The target was a DUF3850 domain-containing protein from Erysipelotrichales.

Target sequence: MCSLQVDSQYFDKICNGVINHLVVCKEEGIEQGDCVSLRKLGKTNISCVVKVEYVDCEGSGVDENYCILGVKRI

Starting antibody Fv (VH and VL, each numbered sequentially): VH: QVQLVQSGAEVKKPGSSVKVSCKASGGNFNEAMISWVRQAPGQGLEYLGYILVLKGISRYNQKFKGRVTITADKSTSTAYMELSSLRSEDTAVYYCARGGEEKGDSGGFLYWGQGTMVTVSS VL: DVVMTQSPLSLPVTLGQPASISCRSSQSLLYSDGNTYLYWFQQRPGQSPRRLIYKASNRSSGVPDRFSGSGSGTDFTLKISRVEAEDVGVYYCMQSVKLPRTFGQGTKLEIK

All structures and outcomes described here were computed predictions, and none was measured.

The first step, VH Ile57Val/Ser106Pro, was predicted to strongly destabilize the complex relative to the starting design. VH Ile57, in CDR-H2, had rested against target Leu4, Tyr10 and Val23, while the backbone of VH Ser106, in CDR-H3, had hydrogen-bonded to target Asn65. The variant could not be placed reliably on the target, so its new contacts were unknown. Valine removes one carbon, whereas proline removes the backbone NH and restricts the shape of a loop, but this step could not separate their effects. The starting design was retained.

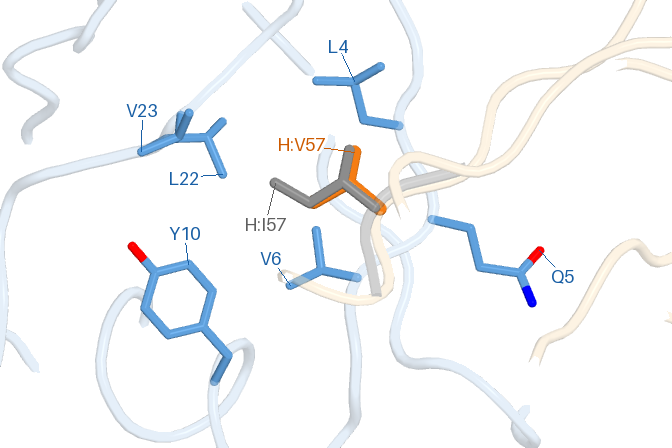
VH Ile57Val, with the old side chain in gray, the new one in orange, and target Leu4, Gln5, Val6, Tyr10, Leu22 and Val23 in blue. Throughout, dashed lines are the polar contacts of just the one model drawn; the text follows the consensus of the predictions, so the two can differ.

VH Leu52Trp underperformed the starting design in silico by a wide margin and was dropped. The leucine, in CDR-H2, had lain against target Val24 and Tyr66, and with tryptophan there was no trustworthy model of the complex. Both side chains are hydrophobic, so the likely problem was size, with a rigid double ring crowding a space that suited leucine.

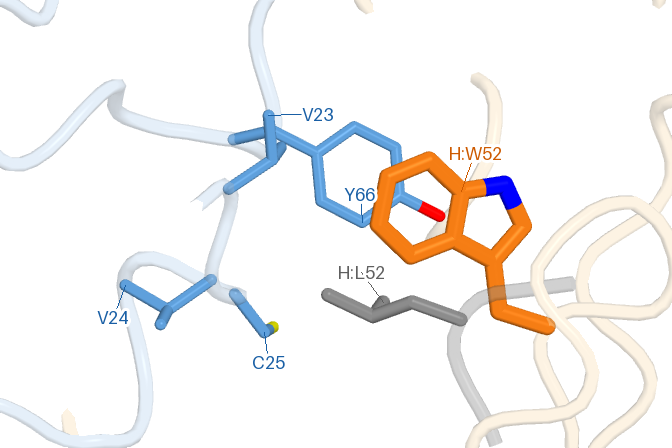
VH Leu52Trp beside target Val23, Val24, Cys25 and Tyr66.

VH Glu31Ile/Lys55Met outperformed the starting design in silico and became the best design so far. At VH position 31, in CDR-H1, isoleucine kept the backbone hydrogen bond that glutamate had made to target Tyr66. In CDR-H2, VH Lys55 had leaned only on target Tyr10, whereas methionine also reached target Leu22 and Val23 and formed a main-chain hydrogen bond with target Asp7. Elsewhere, VH Ser106 gained a hydrogen bond to the backbone of target Glu64, and VH Ile57 gave up its contacts with target Tyr10 and Val23. A flexible, uncharged side chain plausibly suited this hydrophobic patch better than lysine, although neither change was tested alone.

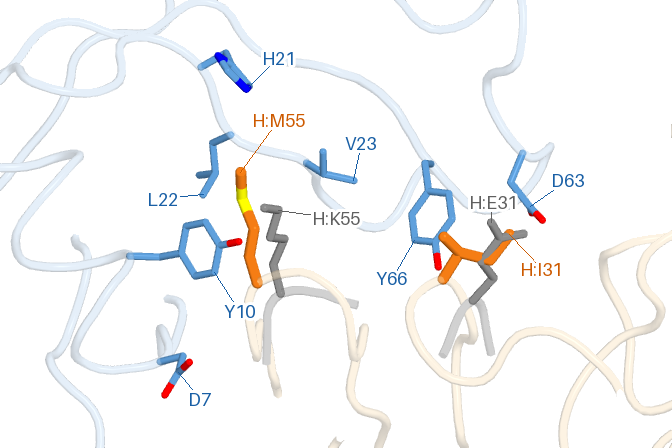
VH Glu31Ile/Lys55Met with target Asp7, Tyr10, His21, Leu22, Val23, Asp63 and Tyr66.

Combining VH Met55Val with VL Tyr37Arg was predicted to destabilize the complex compared with the best design so far. Valine still touched target Tyr10 and Val23 but lost target Leu22, and the backbone bond to target Asp7 passed to VH Gly56. VL Tyr37, in CDR-L1, had only grazed target Lys26 and Glu64. Arginine there formed a salt bridge with target Glu27, but also brought its positive charge close to that of target Lys26. VH Ser106 lost hydrogen bonds to target Asp63 and Glu64 as well. The shorter side chain, the charge repulsion or both may have outweighed the new salt bridge, and neither change was kept.

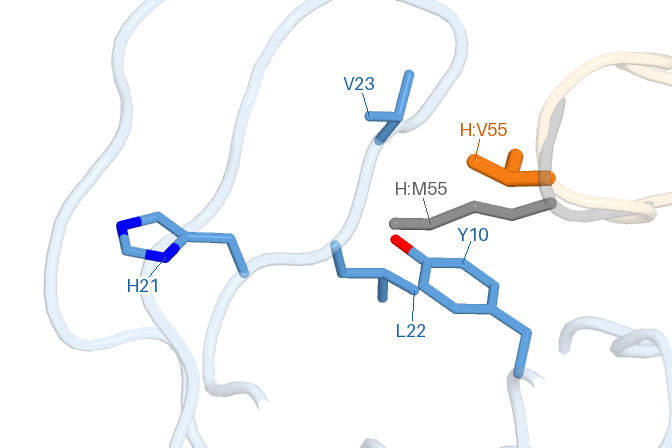
VH Met55Val near target Tyr10, His21, Leu22 and Val23.

VL Leu99Ile, in CDR-L3, was predicted to stabilize the complex and was carried forward. In the preceding design, leucine had contacted target Glu27 and Glu28. Isoleucine held both and added target Cys25, a contact that leucine had made in the starting design. VH Gly56 also gained a main-chain hydrogen bond with target Asp7. Since the two side chains are isomers, the benefit probably came from shape, with a branch nearer the backbone fitting this surface better.

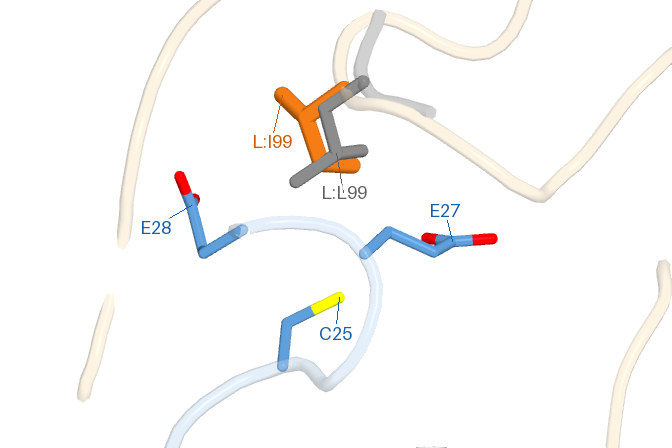
VL Leu99Ile alongside target Cys25, Glu27 and Glu28.

With VL Ser96Ile, the variant greatly underperformed the best design so far in silico. This CDR-L3 serine had hydrogen-bonded to target Glu27, which isoleucine merely brushed. Replacing a hydroxyl with a larger hydrocarbon group probably deprived the carboxylate of a polar partner. The differences extended to the other chain, where VH Ser106 lost hydrogen bonds to target Glu64 and Asn65, and VH Met33 traded target Asn65 for Tyr66. The serine stayed.

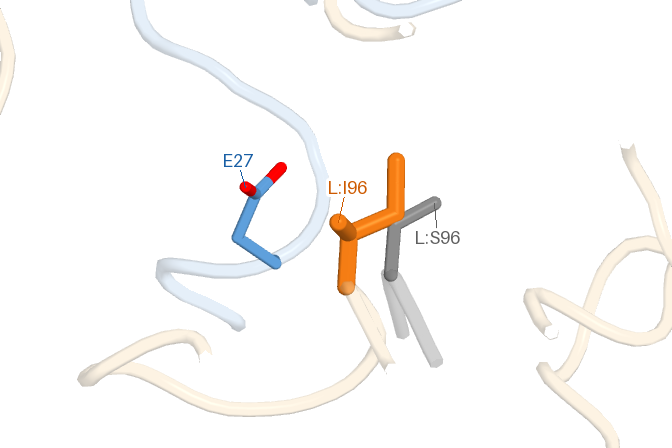
VL Ser96Ile and target Glu27.

VH Met55Phe underperformed in silico and was set aside. In the best design so far, methionine lay among target Tyr10, Ile14, Leu22 and Val23, but phenylalanine reached only Tyr10 and Val23. Nearby, VH Ile57 exchanged its contact with target Leu22 for one with Tyr10. As a single change, this suggested that hydrophobicity alone was not enough at VH position 55, and that a slender, flexible chain could follow the patch where a flat ring could not.

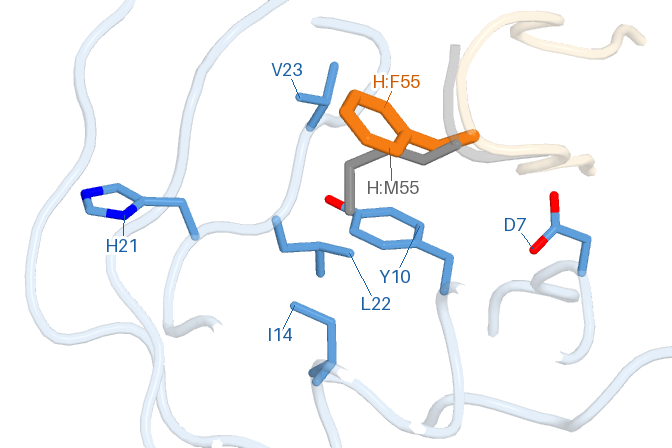
VH Met55Phe among target Asp7, Tyr10, Ile14, His21, Leu22 and Val23.

The next step paired VH Met55Arg with VL Tyr37Asp and was predicted to destabilize the complex. Of the hydrophobic patch that methionine had covered, arginine touched only target Tyr10, much as the original lysine had. VL Tyr37 had made glancing contact with target Glu64, and aspartate found no consistent partner. Hydrogen bonds around VH Ser106 were rearranged, and VL Ile99 lost target Cys25. The result was compatible with a charged side chain being poorly suited to VH position 55, though the aspartate may have contributed. Both changes were discarded.

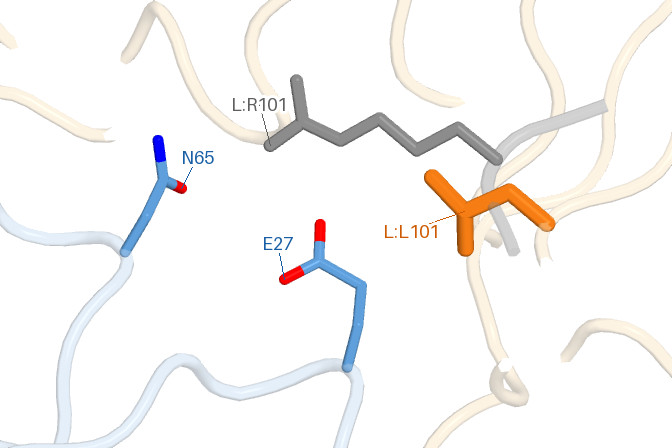
VL Arg101Leu with target Glu27 and Asn65.



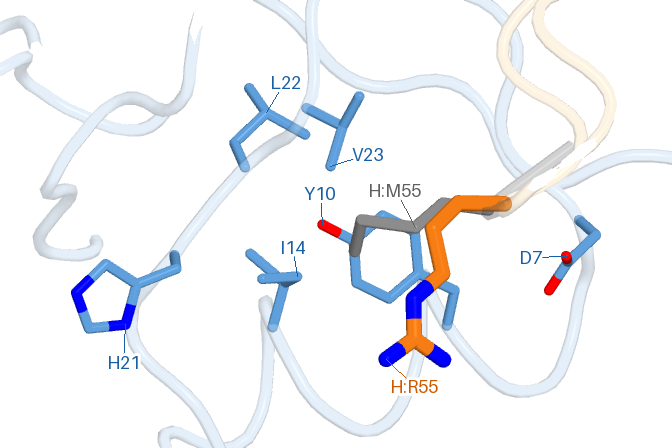
VH Met55Arg with target Asp7, Tyr10, Ile14, His21, Leu22 and Val23.

Just before that paired step, VL Arg101Leu had been tried on the same design and was predicted to destabilize the complex severely. The CDR-L3 arginine had lain against target Glu27 and formed a salt bridge with it, and the leucine variant yielded no dependable binding arrangement. Leucine offers nonpolar contact but no counter-charge, so loss of the salt bridge was the likely cause. Arginine was retained.

VL Ile99Tyr underperformed the best design so far in silico. Isoleucine had spanned target Cys25, Glu27 and Glu28, while tyrosine engaged only Glu27, through packing and a main-chain hydrogen bond. VH Asp105 gained a backbone bond to target Glu64, and VH Met33 lost contact with target Asn65. The large ring apparently fitted this spot less well than a compact, branched side chain, and isoleucine remained.

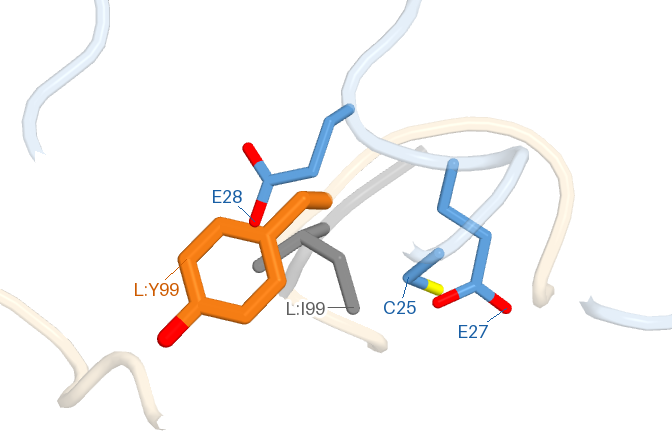
VL Ile99Tyr next to target Cys25, Glu27 and Glu28.

VL Lys98Gln left the predicted stability of the complex about the same. Lysine and glutamine alike only skimmed target Glu27 from CDR-L3, and a new hydrogen bond from framework residue VH Tyr60 to target Gln5 brought no evident benefit. The lysine had formed no salt bridge, which may explain why its charge was dispensable. The change was not adopted.

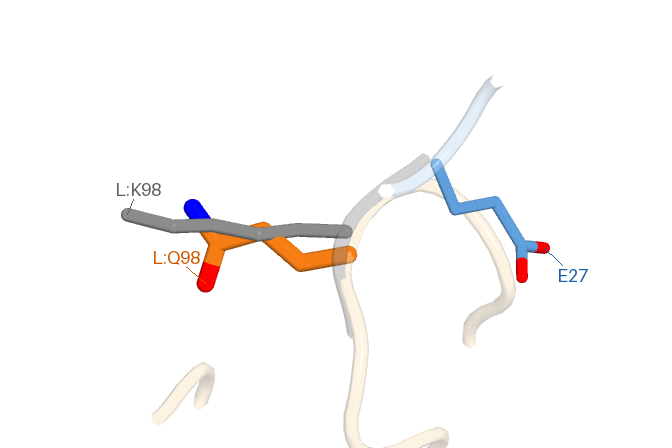
VL Lys98Gln and target Glu27.

VH Ile57Val, this time on its own, outperformed the best design so far in silico and was kept. Isoleucine had contacted target Leu4, Val6 and Leu22, and valine retained only Leu4. VH Asp105 gained a backbone hydrogen bond to target Glu64, while VH Leu52 lost contact with target Val23. These contacts did not readily explain the improvement. The result did point to VH Ser106Pro as the likely cause of the setback in the first step, although the surrounding sequence had changed since then.

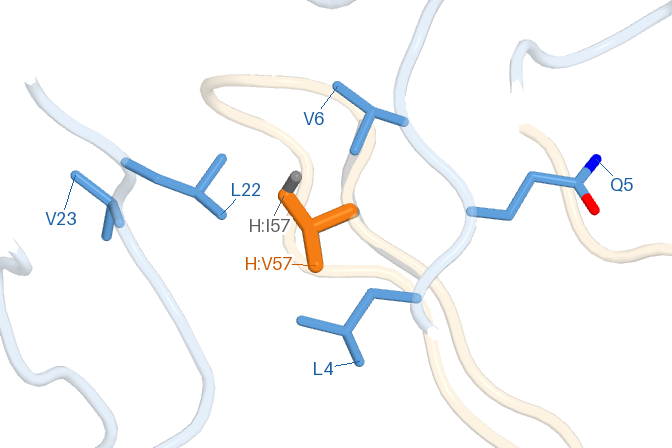
VH Ile57Val beside target Leu4, Gln5, Val6, Leu22 and Val23.

For VL Tyr31Asp, the prediction was a large destabilization of the complex. The CDR-L1 tyrosine had rested against target Lys26 and hydrogen-bonded to its backbone. Aspartate might seem a natural partner for lysine, but the variant could not be positioned on the target with any confidence. Its short side chain probably could not replace the reach and broad surface of the tyrosine, which was retained.

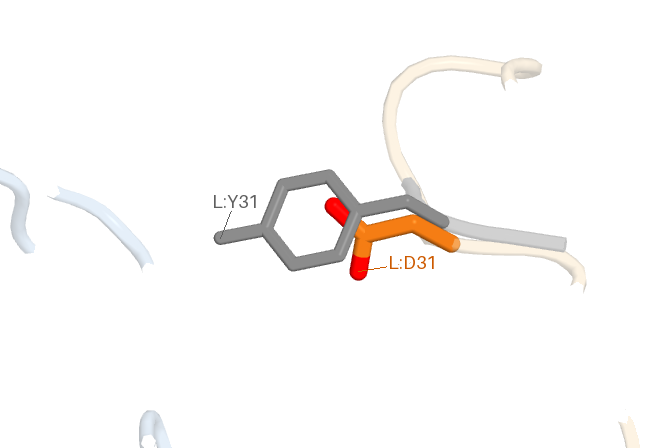
VL Tyr31Asp, with the old binder overlaid on the new pose and no target residue drawn.

VH Met33His/Asp105His underperformed in silico and was not carried forward. VH Met33, in CDR-H1, had sat against target Cys25 and Asn65, whereas histidine instead contacted target Tyr66 and made a backbone hydrogen bond to it. In CDR-H3, VH Asp105 had bonded through its backbone to target Glu64, and histidine there made no lasting contact. Either loss could have accounted for the result.

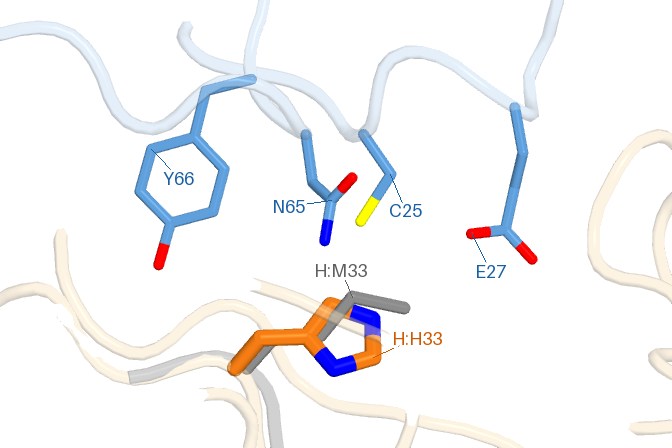
VH Met33His with target Cys25, Glu27, Asn65 and Tyr66.

VH Val57Gly was predicted to destabilize the complex sharply and was rejected. Valine had pressed against target Leu4, while glycine made only faint contact with target Gln5. Backbone hydrogen bonds also disappeared across the VH loops, from VH Ile31 to target Tyr66, VH Gly56 to target Asp7, and VH Asp105 to target Glu64. Trimming isoleucine to valine had helped, but removing the side chain altogether probably cost a hydrophobic anchor and loosened CDR-H2.

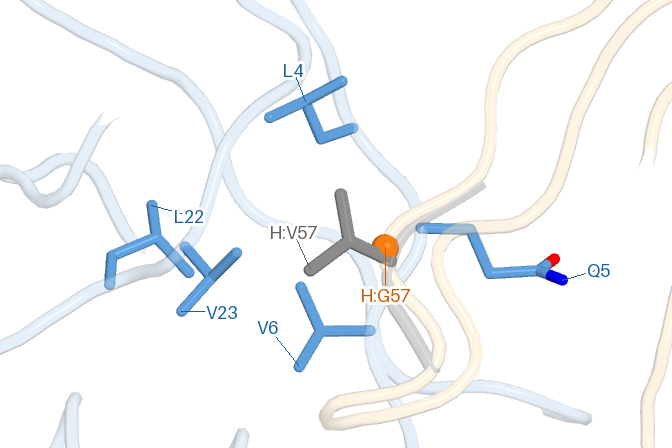
VH Val57Gly near target Leu4, Gln5, Val6, Leu22 and Val23.

The best design overall carried VH Glu31Ile/Lys55Met/Ile57Val and VL Leu99Ile. It far outperformed the starting design in silico, and its interface was predicted with confidence.

Final sequence: VH: QVQLVQSGAEVKKPGSSVKVSCKASGGNFNIAMISWVRQAPGQGLEYLGYILVLMGVSRYNQKFKGRVTITADKSTSTAYMELSSLRSEDTAVYYCARGGEEKGDSGGFLYWGQGTMVTVSS VL: DVVMTQSPLSLPVTLGQPASISCRSSQSLLYSDGNTYLYWFQQRPGQSPRRLIYKASNRSSGVPDRFSGSGSGTDFTLKISRVEAEDVGVYYCMQSVKIPRTFGQGTKLEIK

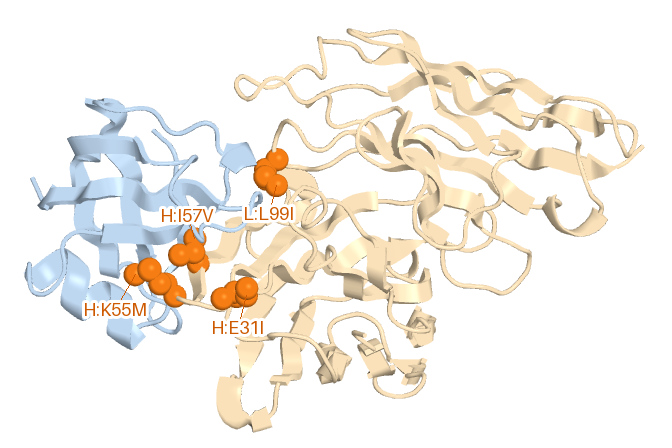
The whole final complex, with the target in pale blue, the binder in pale orange and the side chains that differ from the start as orange spheres.

Against the target's hydrophobic surface, the predictions favored medium-sized, nonaromatic side chains in CDR-H2. These were a flexible methionine at VH 55 for target Tyr10, Leu22 and Val23, a valine at VH 57 for target Leu4, and a leucine at VH 52 for target Val24, Cys25 and Tyr66. Main-chain hydrogen bonds tied the same loop to target Gln5 and Asp7. A compact isoleucine was likewise preferred at VL 99, against target Cys25 and Glu27.

Around the target's charged residues, the predictions favored keeping specific polar partners: VL Arg101 and Ser96 for target Glu27, and VL Tyr31 for target Lys26. In the final model, VH Tyr50 and Arg59 engaged target Glu28, though neither was varied, and VH Gly104 to Gly107 bound target Asp63 to Asn65 largely through backbone hydrogen bonds.

The predictions disfavored aromatic rings at VH 52, VH 55 and VL 99, glycine at VH 57, aspartate at VL 31, and hydrophobic replacements at VL 96 and 101. Proline at VH 106, valine or a positive charge at VH 55, a charge at VL 37 and histidines at VH 33 and 105 also looked unfavorable, but the evidence for those came only from combined changes.